# Side-chain chemistry of a nanobody interface with a UPF0235 protein

A glutamine set among the hydrophobic side chains of a helix marks the site studied here, beside a β-strand with an accessible backbone edge. The target is UPF0235 protein A3E88_03555 from Legionellales bacterium RIFCSPHIGHO2_12_FULL_35_11, and the binder is a 113-residue nanobody. All structures and binding outcomes are computed predictions, not assay results.

Target sequence: MKSDLQLKIYLQPGAKKSEIVGKHGECVKIKVQSQPVDGKANEALINFLSEKFSIAKSSISITAGLKSRFKTICIKNCDEQCGIQIQKILNGEL

Starting nanobody: EVQLVESGGGVVQPGGSLRLSCVASRISVEDNTIAWYRQTPGNQRDWLATIYILGLISYADSVKGRFTVSRDNAKNTVYLQMNSLRPEDTALYYCRDLNHNYWGQGTLVTVSS

A model of the two together, with the target as the first chain:
Amino acid sequence: MKSDLQLKIYLQPGAKKSEIVGKHGECVKIKVQSQPVDGKANEALINFLSEKFSIAKSSISITAGLKSRFKTICIKNCDEQCGIQIQKILNGEL
Amino acid sequence: EVQLVESGGGVVQPGGSLRLSCVASRISVEDNTIAWYRQTPGNQRDWLATIYILGLISYADSVKGRFTVSRDNAKNTVYLQMNSLRPEDTALYYCRDLNHNYWGQGTLVTVSS
């Protein structure tokens, strides 16, 4: 059974190091190491999530908020184990 | 005792919209994983969507793009917004607390002309 995983992000570009910071309202706050330009920040976010969650970049898309700090991310074909793993990473106890 | 109460069901024409509510007692929806299911007579319950803590949400392929789950922590409520409803969406809809394995009583949605 296929399912998509949706993640709501508050993105802060221009950081020295990409990292998951914590909760920001209903969003996960993420800093990315990038120039504070929309295209570069978005690319850095996708690269960071791919590496952090151990998933292919092609399975990650920004479905809302391309020019906003408030972004909606879709991870395609994320099965139950994938979803559980991502939730554990987001809880911050890796 | 944990208690979940669904509401917002009703009769709607195809193409219409409904918003279901799941009001929780004795737990916080902010700190718990809540999922929506539906059931037609004679069939198993079908999973629809799960809202996790920290902004993570998953949808079954059958409803993605039409259904949206959200929560309002101040009202201790999880919502299921259902758009572009079809006759096959006719079912009894339940919310479930996955952390404590409690179910609501269900709310009936009928999509019919």

Numbering is sequential along each chain. Initially, binder Gly55, Ile57 and Tyr59 pair backbone to backbone with target Lys8, Gln6 and Asp4. Binder Tyr52 rests on that glutamine, Gln87, and binder Leu56 lies between the target's strand and helix. Each round edits the running best nanobody and is compared with it.

## 1. Leu54→Asp and Gly55→Thr

The Leu54→Asp, Gly55→Thr variant is predicted to behave as a compromised binder. In CDR2, Leu54 lies against target Lys23, Leu90 and Asn91, while Gly55 pairs with target Lys8. No reliable pose emerges for the variant. A charge beside target Leu90, or a branched residue in the paired backbone, may be responsible. The starting design stays.

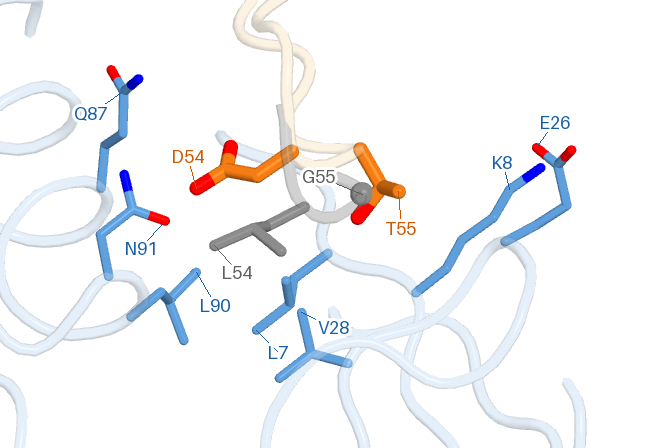
Leu54→Asp and Gly55→Thr near target Lys8, Leu90 and Asn91, with old side chains gray, new ones orange and target residues blue. Only one of the repeated predictions is pictured each time, with dashes for its possible hydrogen bonds; the discussion ignores those that don't recur across predictions.

## 2. Gly55→Ala and Leu98→Val

The predicted effect of Gly55→Ala with Leu98→Val on binding is favorable. Ala55 keeps the backbone bond to target Lys8 and adds contact with target Cys27 and Val28, suggesting room for a methyl group. In CDR3, Val98 grazes target Glu80, where leucine had no lasting contact. Neither edit is isolated, and both are carried forward.

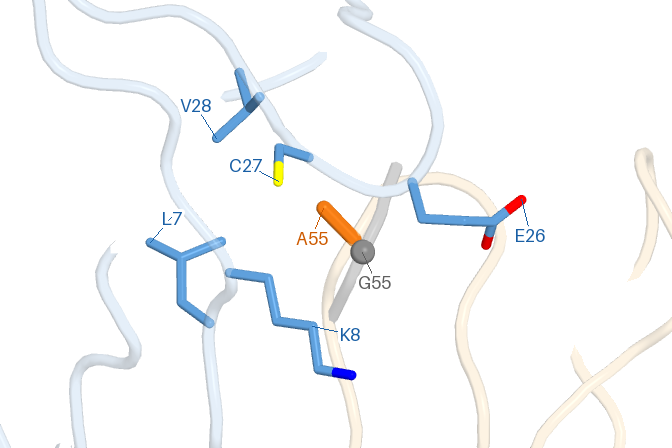
Gly55→Ala beside target Lys8, Cys27 and Val28.

## 3. Tyr52→Thr and Leu56→Tyr

In the modelled complex, Tyr52→Thr with Leu56→Tyr is a strongly affinity-reducing change. Tyr52 covers target Gly83, and Leu56 nestles among target Leu5, Leu7, Ile86, Gln87 and Leu90. The variant cannot be placed with confidence. Threonine may cover too little of the helix, or tyrosine may overfill the hydrophobic pocket. Both edits are dropped.

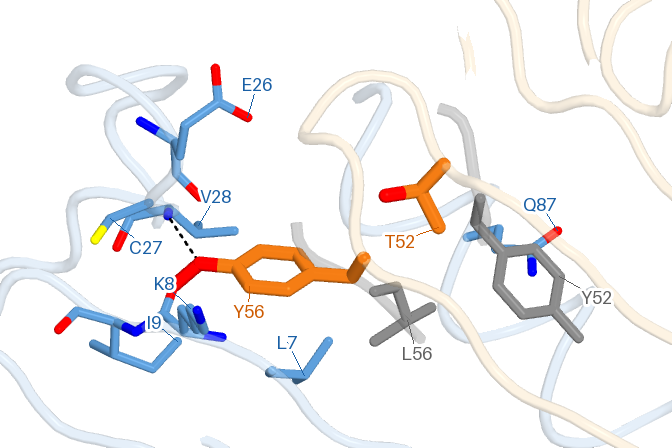
Leu56→Tyr and Tyr52→Thr near target Leu7, Val28 and Gln87.

## 4. Ser58→Gly

What Ser58→Gly is expected to do to binding is improve it. Serine in this CDR2 position presses on target Leu5, whereas glycine only brushes Asp4 and Leu5. Binder Tyr37 and Tyr52 gain hydrogen bonds to target Glu80, and Tyr52 reaches target Ile84. Removing the side chain plausibly lets the surfaces settle together. Gly58 joins the running best.

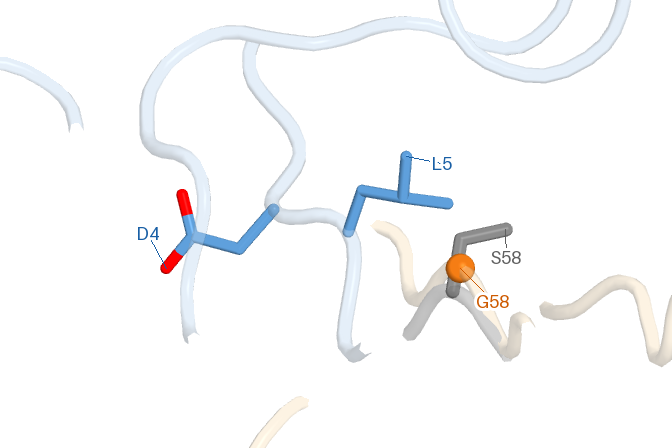
Ser58→Gly beside target Asp4 and Leu5.

## 5. Tyr52→Asn and Ile57→Thr

The Tyr52→Asn, Ile57→Thr variant is modelled as a severely compromised binder. Tyr52 spans target Gly83, Ile84 and Gln87, and Ile57 pairs with target Gln6. No dependable pose remains. Threonine can make the same backbone bonds, so losing the ring is the likelier, though unproven, cause. Neither edit is kept.

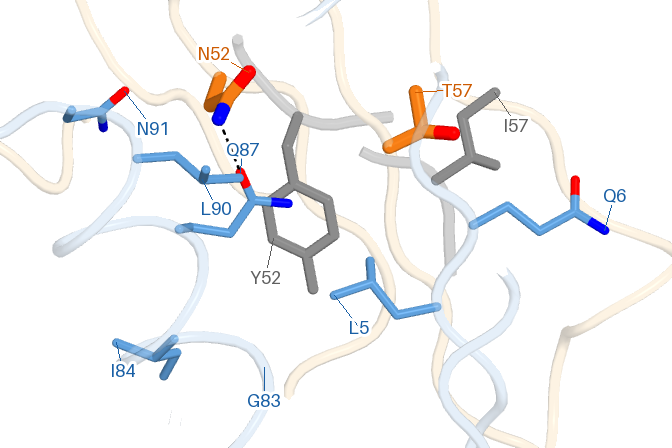
Tyr52→Asn and Ile57→Thr near target Gln6, Gly83, Ile84 and Gln87.

## 6. Thr50→Asp and Gly58→Ala

The computed effect of Thr50→Asp with Gly58→Ala on binding is strongly detrimental. In CDR2, Thr50 lightly touches target Glu80, and Gly58 skims target Asp4 and Leu5. The variant's placement is uncertain. Aspartate could repel Glu80, and alanine could crowd the strand. The running best is unchanged.

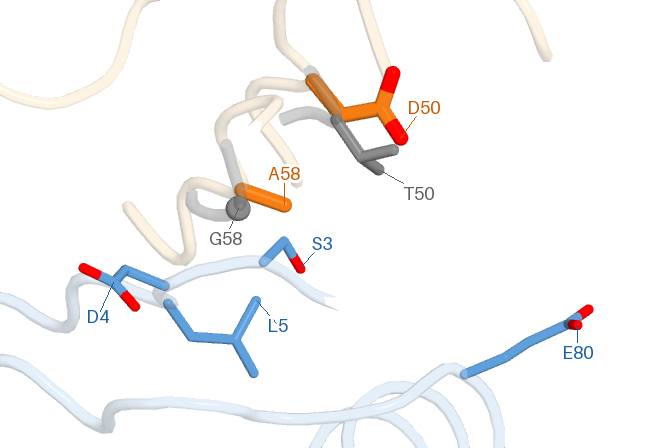
Gly58→Ala and Thr50→Asp near target Asp4, Leu5 and Glu80.

## 7. Tyr52→Phe and Leu54→Pro

Tyr52→Phe with Leu54→Pro is predicted to be an affinity-enhancing change. Phe52 gives up the hydrogen bond to the target's Glu80 backbone but still covers Gly83, Ile84 and Gln87, so the hydroxyl appears dispensable. Pro54 trades target Lys23, Leu90 and Asn91 for Val28 and may stiffen the loop. Binder Trp47 and Thr50 gain hydrogen bonds to target Glu80. The pair is carried forward.

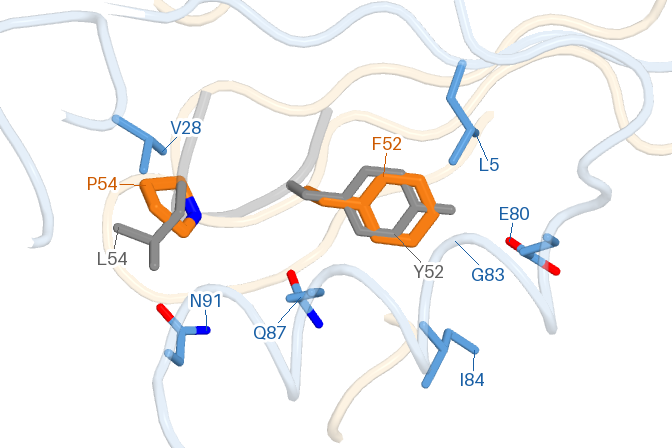
Tyr52→Phe and Leu54→Pro among target Val28, Gly83, Ile84 and Gln87.

## 8. Ile53→Thr and Asn99→Arg

What Ile53→Thr with Asn99→Arg does to predicted binding is essentially nothing. Ile53, in CDR2, makes backbone hydrogen bonds to target Gln87 and Asn91, whereas Thr53 only grazes Gln87. Neither residue at CDR3 position 99 holds a steady contact. New packing by binder Phe52 and Pro54 may offset the lost bonds. The edits are not retained.

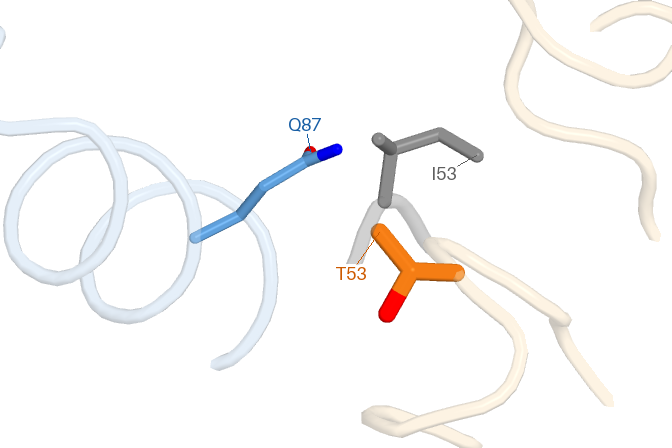
Ile53→Thr beside target Gln87.

## 9. Pro54→Phe and Gly58→Val

The Pro54→Phe, Gly58→Val variant is expected to be a much poorer binder. Phe54 adds target Lys23, Leu90 and Asn91 to proline's contact with Val28, and Val58 presses on target Leu5 and Asp79. However, binder Thr33, Tyr37 and Ile53 lose hydrogen bonds to the helix, suggesting that the added bulk props the surfaces apart. Both edits are dropped.

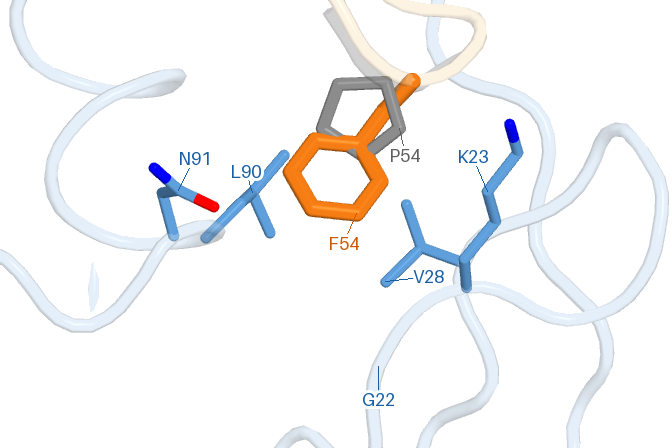
Pro54→Phe near target Lys23, Val28, Leu90 and Asn91.

## 10. Pro54→Trp and Ile57→Tyr

The modelled effect of Pro54→Trp with Ile57→Tyr on binding is detrimental. Trp54 reaches target Lys23 as well as Val28, while Tyr57 keeps the backbone bond to target Gln6 and leans on Lys8. Binder Tyr37 and Trp47 lose their hydrogen bonds to target Glu80, perhaps because the large rings shift the fit. The running best stands.

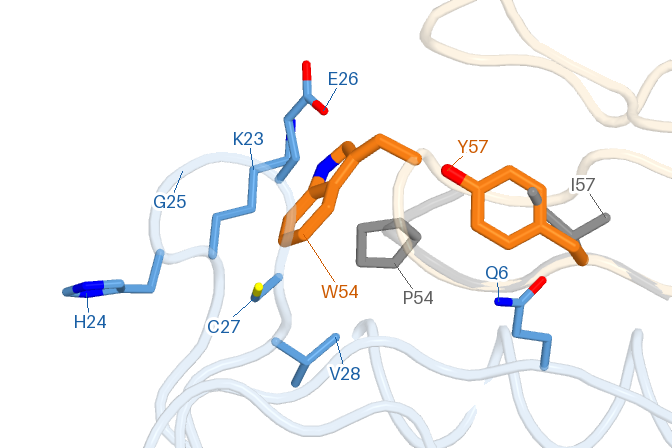
Pro54→Trp and Ile57→Tyr near target Gln6, Lys23 and Val28.

## 11. Leu56→Val and Tyr59→Asn

Leu56→Val with Tyr59→Asn is computed to be a sharply affinity-reducing change. Valine still meets target Leu5 and Leu7 but loses leucine's reach to Gly83, Ile86, Gln87 and Leu90 on the helix. Asn59, in CDR2, preserves the backbone bond to target Asp4, which points to an underfilled pocket as the probable cause. Neither edit is kept.

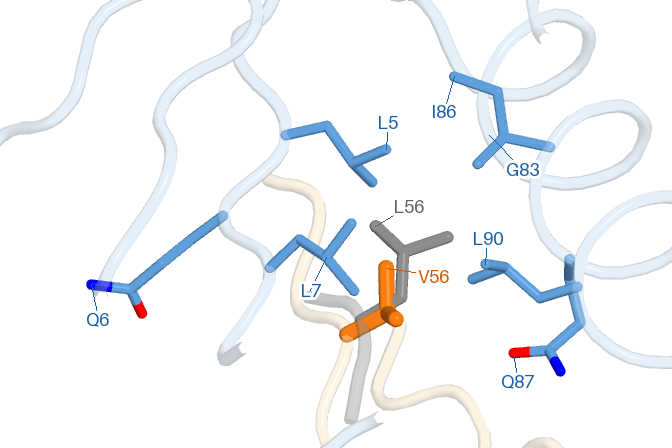
Leu56→Val among target Leu5, Leu7, Ile86 and Leu90.

## 12. Arg96→Phe

What Arg96→Phe is predicted to do to binding is reduce it. This CDR3 arginine only just meets target Glu80, and phenylalanine makes no lasting contact. Binder Tyr37 and Trp47 also lose their hydrogen bonds to that glutamate. A nearby positive charge seems useful even without close contact, and Arg96 stays.

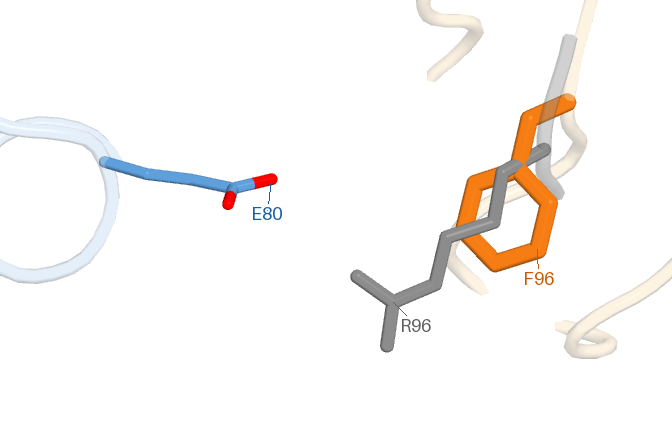
Arg96→Phe near target Glu80.

## 13. Gly58→Asp

Variant Gly58→Asp is modelled as a badly compromised binder. Glycine sits lightly against target Asp4 and Leu5, and aspartate yields no trustworthy pose. It probably brings both bulk and negative charge into a tight space near target Asp4, Asp79 and Glu80. Gly58 is retained.

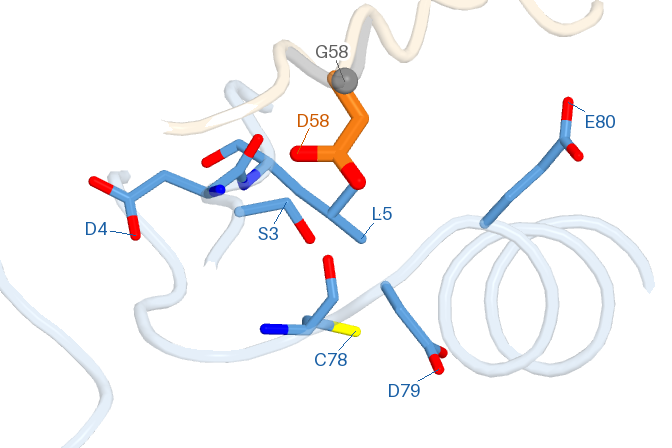
Gly58→Asp, laid onto the earlier design's pose, near target Asp4, Leu5, Asp79 and Glu80.

## 14. Thr33→Ile and Ile53→Thr

The expected effect of Thr33→Ile with Ile53→Thr on binding is favorable. In CDR1, Ile33 exchanges a hydrogen bond to target Gln87 for hydrophobic contact with Ile84. Thr53 rests on Gln87 without the former backbone bonds. Binder Arg96 gains a salt bridge to target Glu80, while binder Tyr37 and Trp47 release it. Round 8 hints that Ile33 matters more, but does not isolate it. Both edits are carried forward.

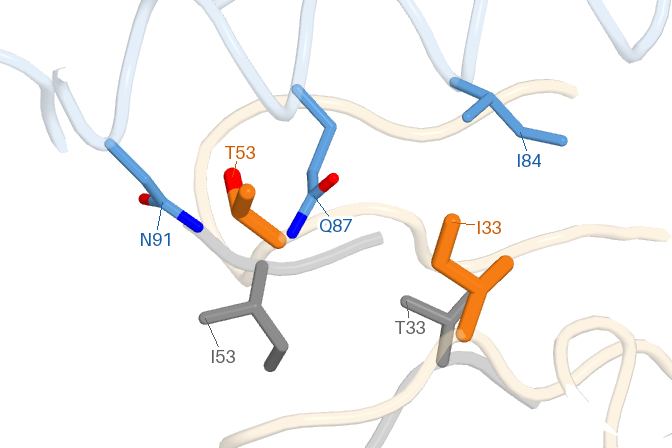
Ile53→Thr and Thr33→Ile beside target Ile84, Gln87 and Asn91.

## 15. Leu56→Lys and Ile57→Trp

In the predicted complex, Leu56→Lys with Ile57→Trp is a heavily affinity-reducing change. The pose shifts: Lys56 abandons the hydrophobic pocket and takes over Ile57's backbone bond to target Gln6, while Trp57 spreads across target Met1, Ser3, Leu5 and Cys78 to Glu80. Binder Ala55 loses its pairing with target Lys8. The cost of burying a charge may drive this slip. The edits are discarded.

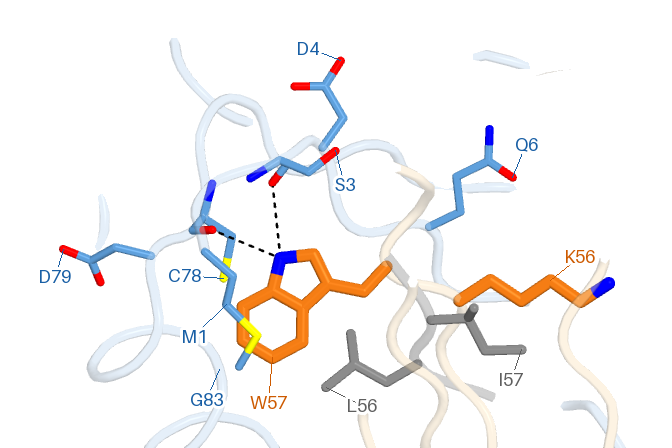
Ile57→Trp and Leu56→Lys near target Met1, Ser3, Gln6 and Cys78.

## 16. Ile33→Tyr and Phe52→Thr

What Ile33→Tyr with Phe52→Thr does to computed binding is reduce it greatly. Tyr33 extends from target Ile84 to Gly83 and Gln87. Thr52 keeps only Gln87, whereas phenylalanine also covered target Met1, Leu5, Gly83 and Ile84, and binder Leu56 loses target Leu90. A ring at position 33 apparently cannot replace one at 52. Neither edit is kept.

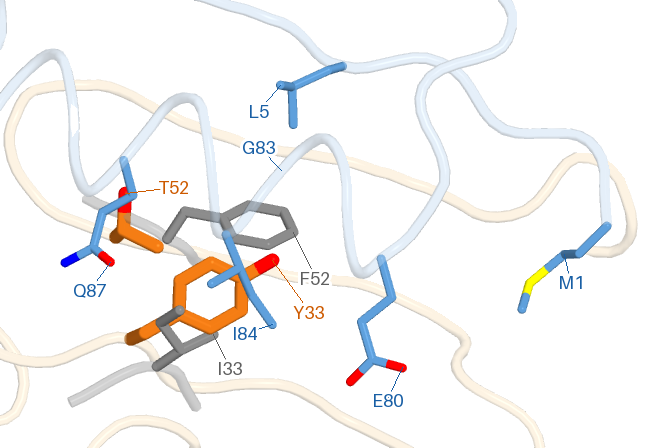
Phe52→Thr and Ile33→Tyr near target Leu5, Gly83, Ile84 and Gln87.

## What the predictions favor

The overall best design comes from round 14 and carries Thr33→Ile, Tyr52→Phe, Ile53→Thr, Leu54→Pro, Gly55→Ala, Ser58→Gly and Leu98→Val. Its interface is confidently modelled, and its predicted binding is far better than that of the starting nanobody.

Final nanobody: EVQLVESGGGVVQPGGSLRLSCVASRISVEDNIIAWYRQTPGNQRDWLATIFTPALIGYADSVKGRFTVSRDNAKNTVYLQMNSLRPEDTALYYCRDVNHNYWGQGTLVTVSS

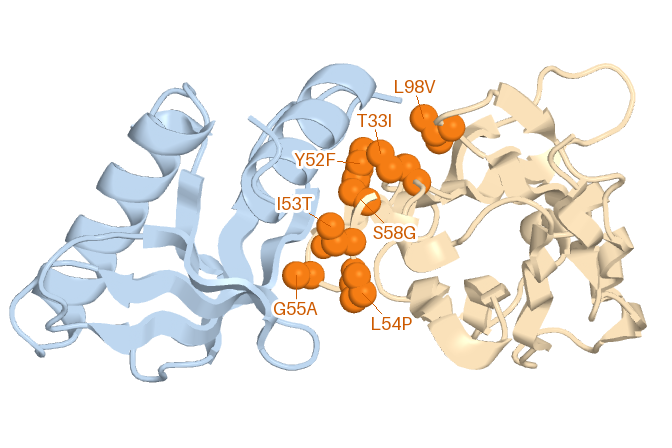
The final complex, with the target pale blue, the binder pale orange and side chains that differ from the start as orange spheres.

The predictions favor a CDR2 that pairs with target Gln6 and Lys8 through the backbone of binder positions 57 and 55, with leucine at 56 filling the pocket between strand and helix. They favor an aromatic ring at 52 over target Gly83, Ile84 and Gln87, supported by isoleucine at 33. Compact residues suit the rest of the loop: proline at 54, alanine at 55 and glycine at 58. At the edges, binder Arg96 complements target Glu80, and binder Glu30 pairs with target Lys23.

The predictions disfavor a side chain at 58, especially an acidic one, and loss of the charge at 96. From paired edits, and so less certainly, they also disfavor small polar residues at 52, large rings at 54, aspartate at 50 or 54, and shorter, bulkier or charged replacements for Leu56.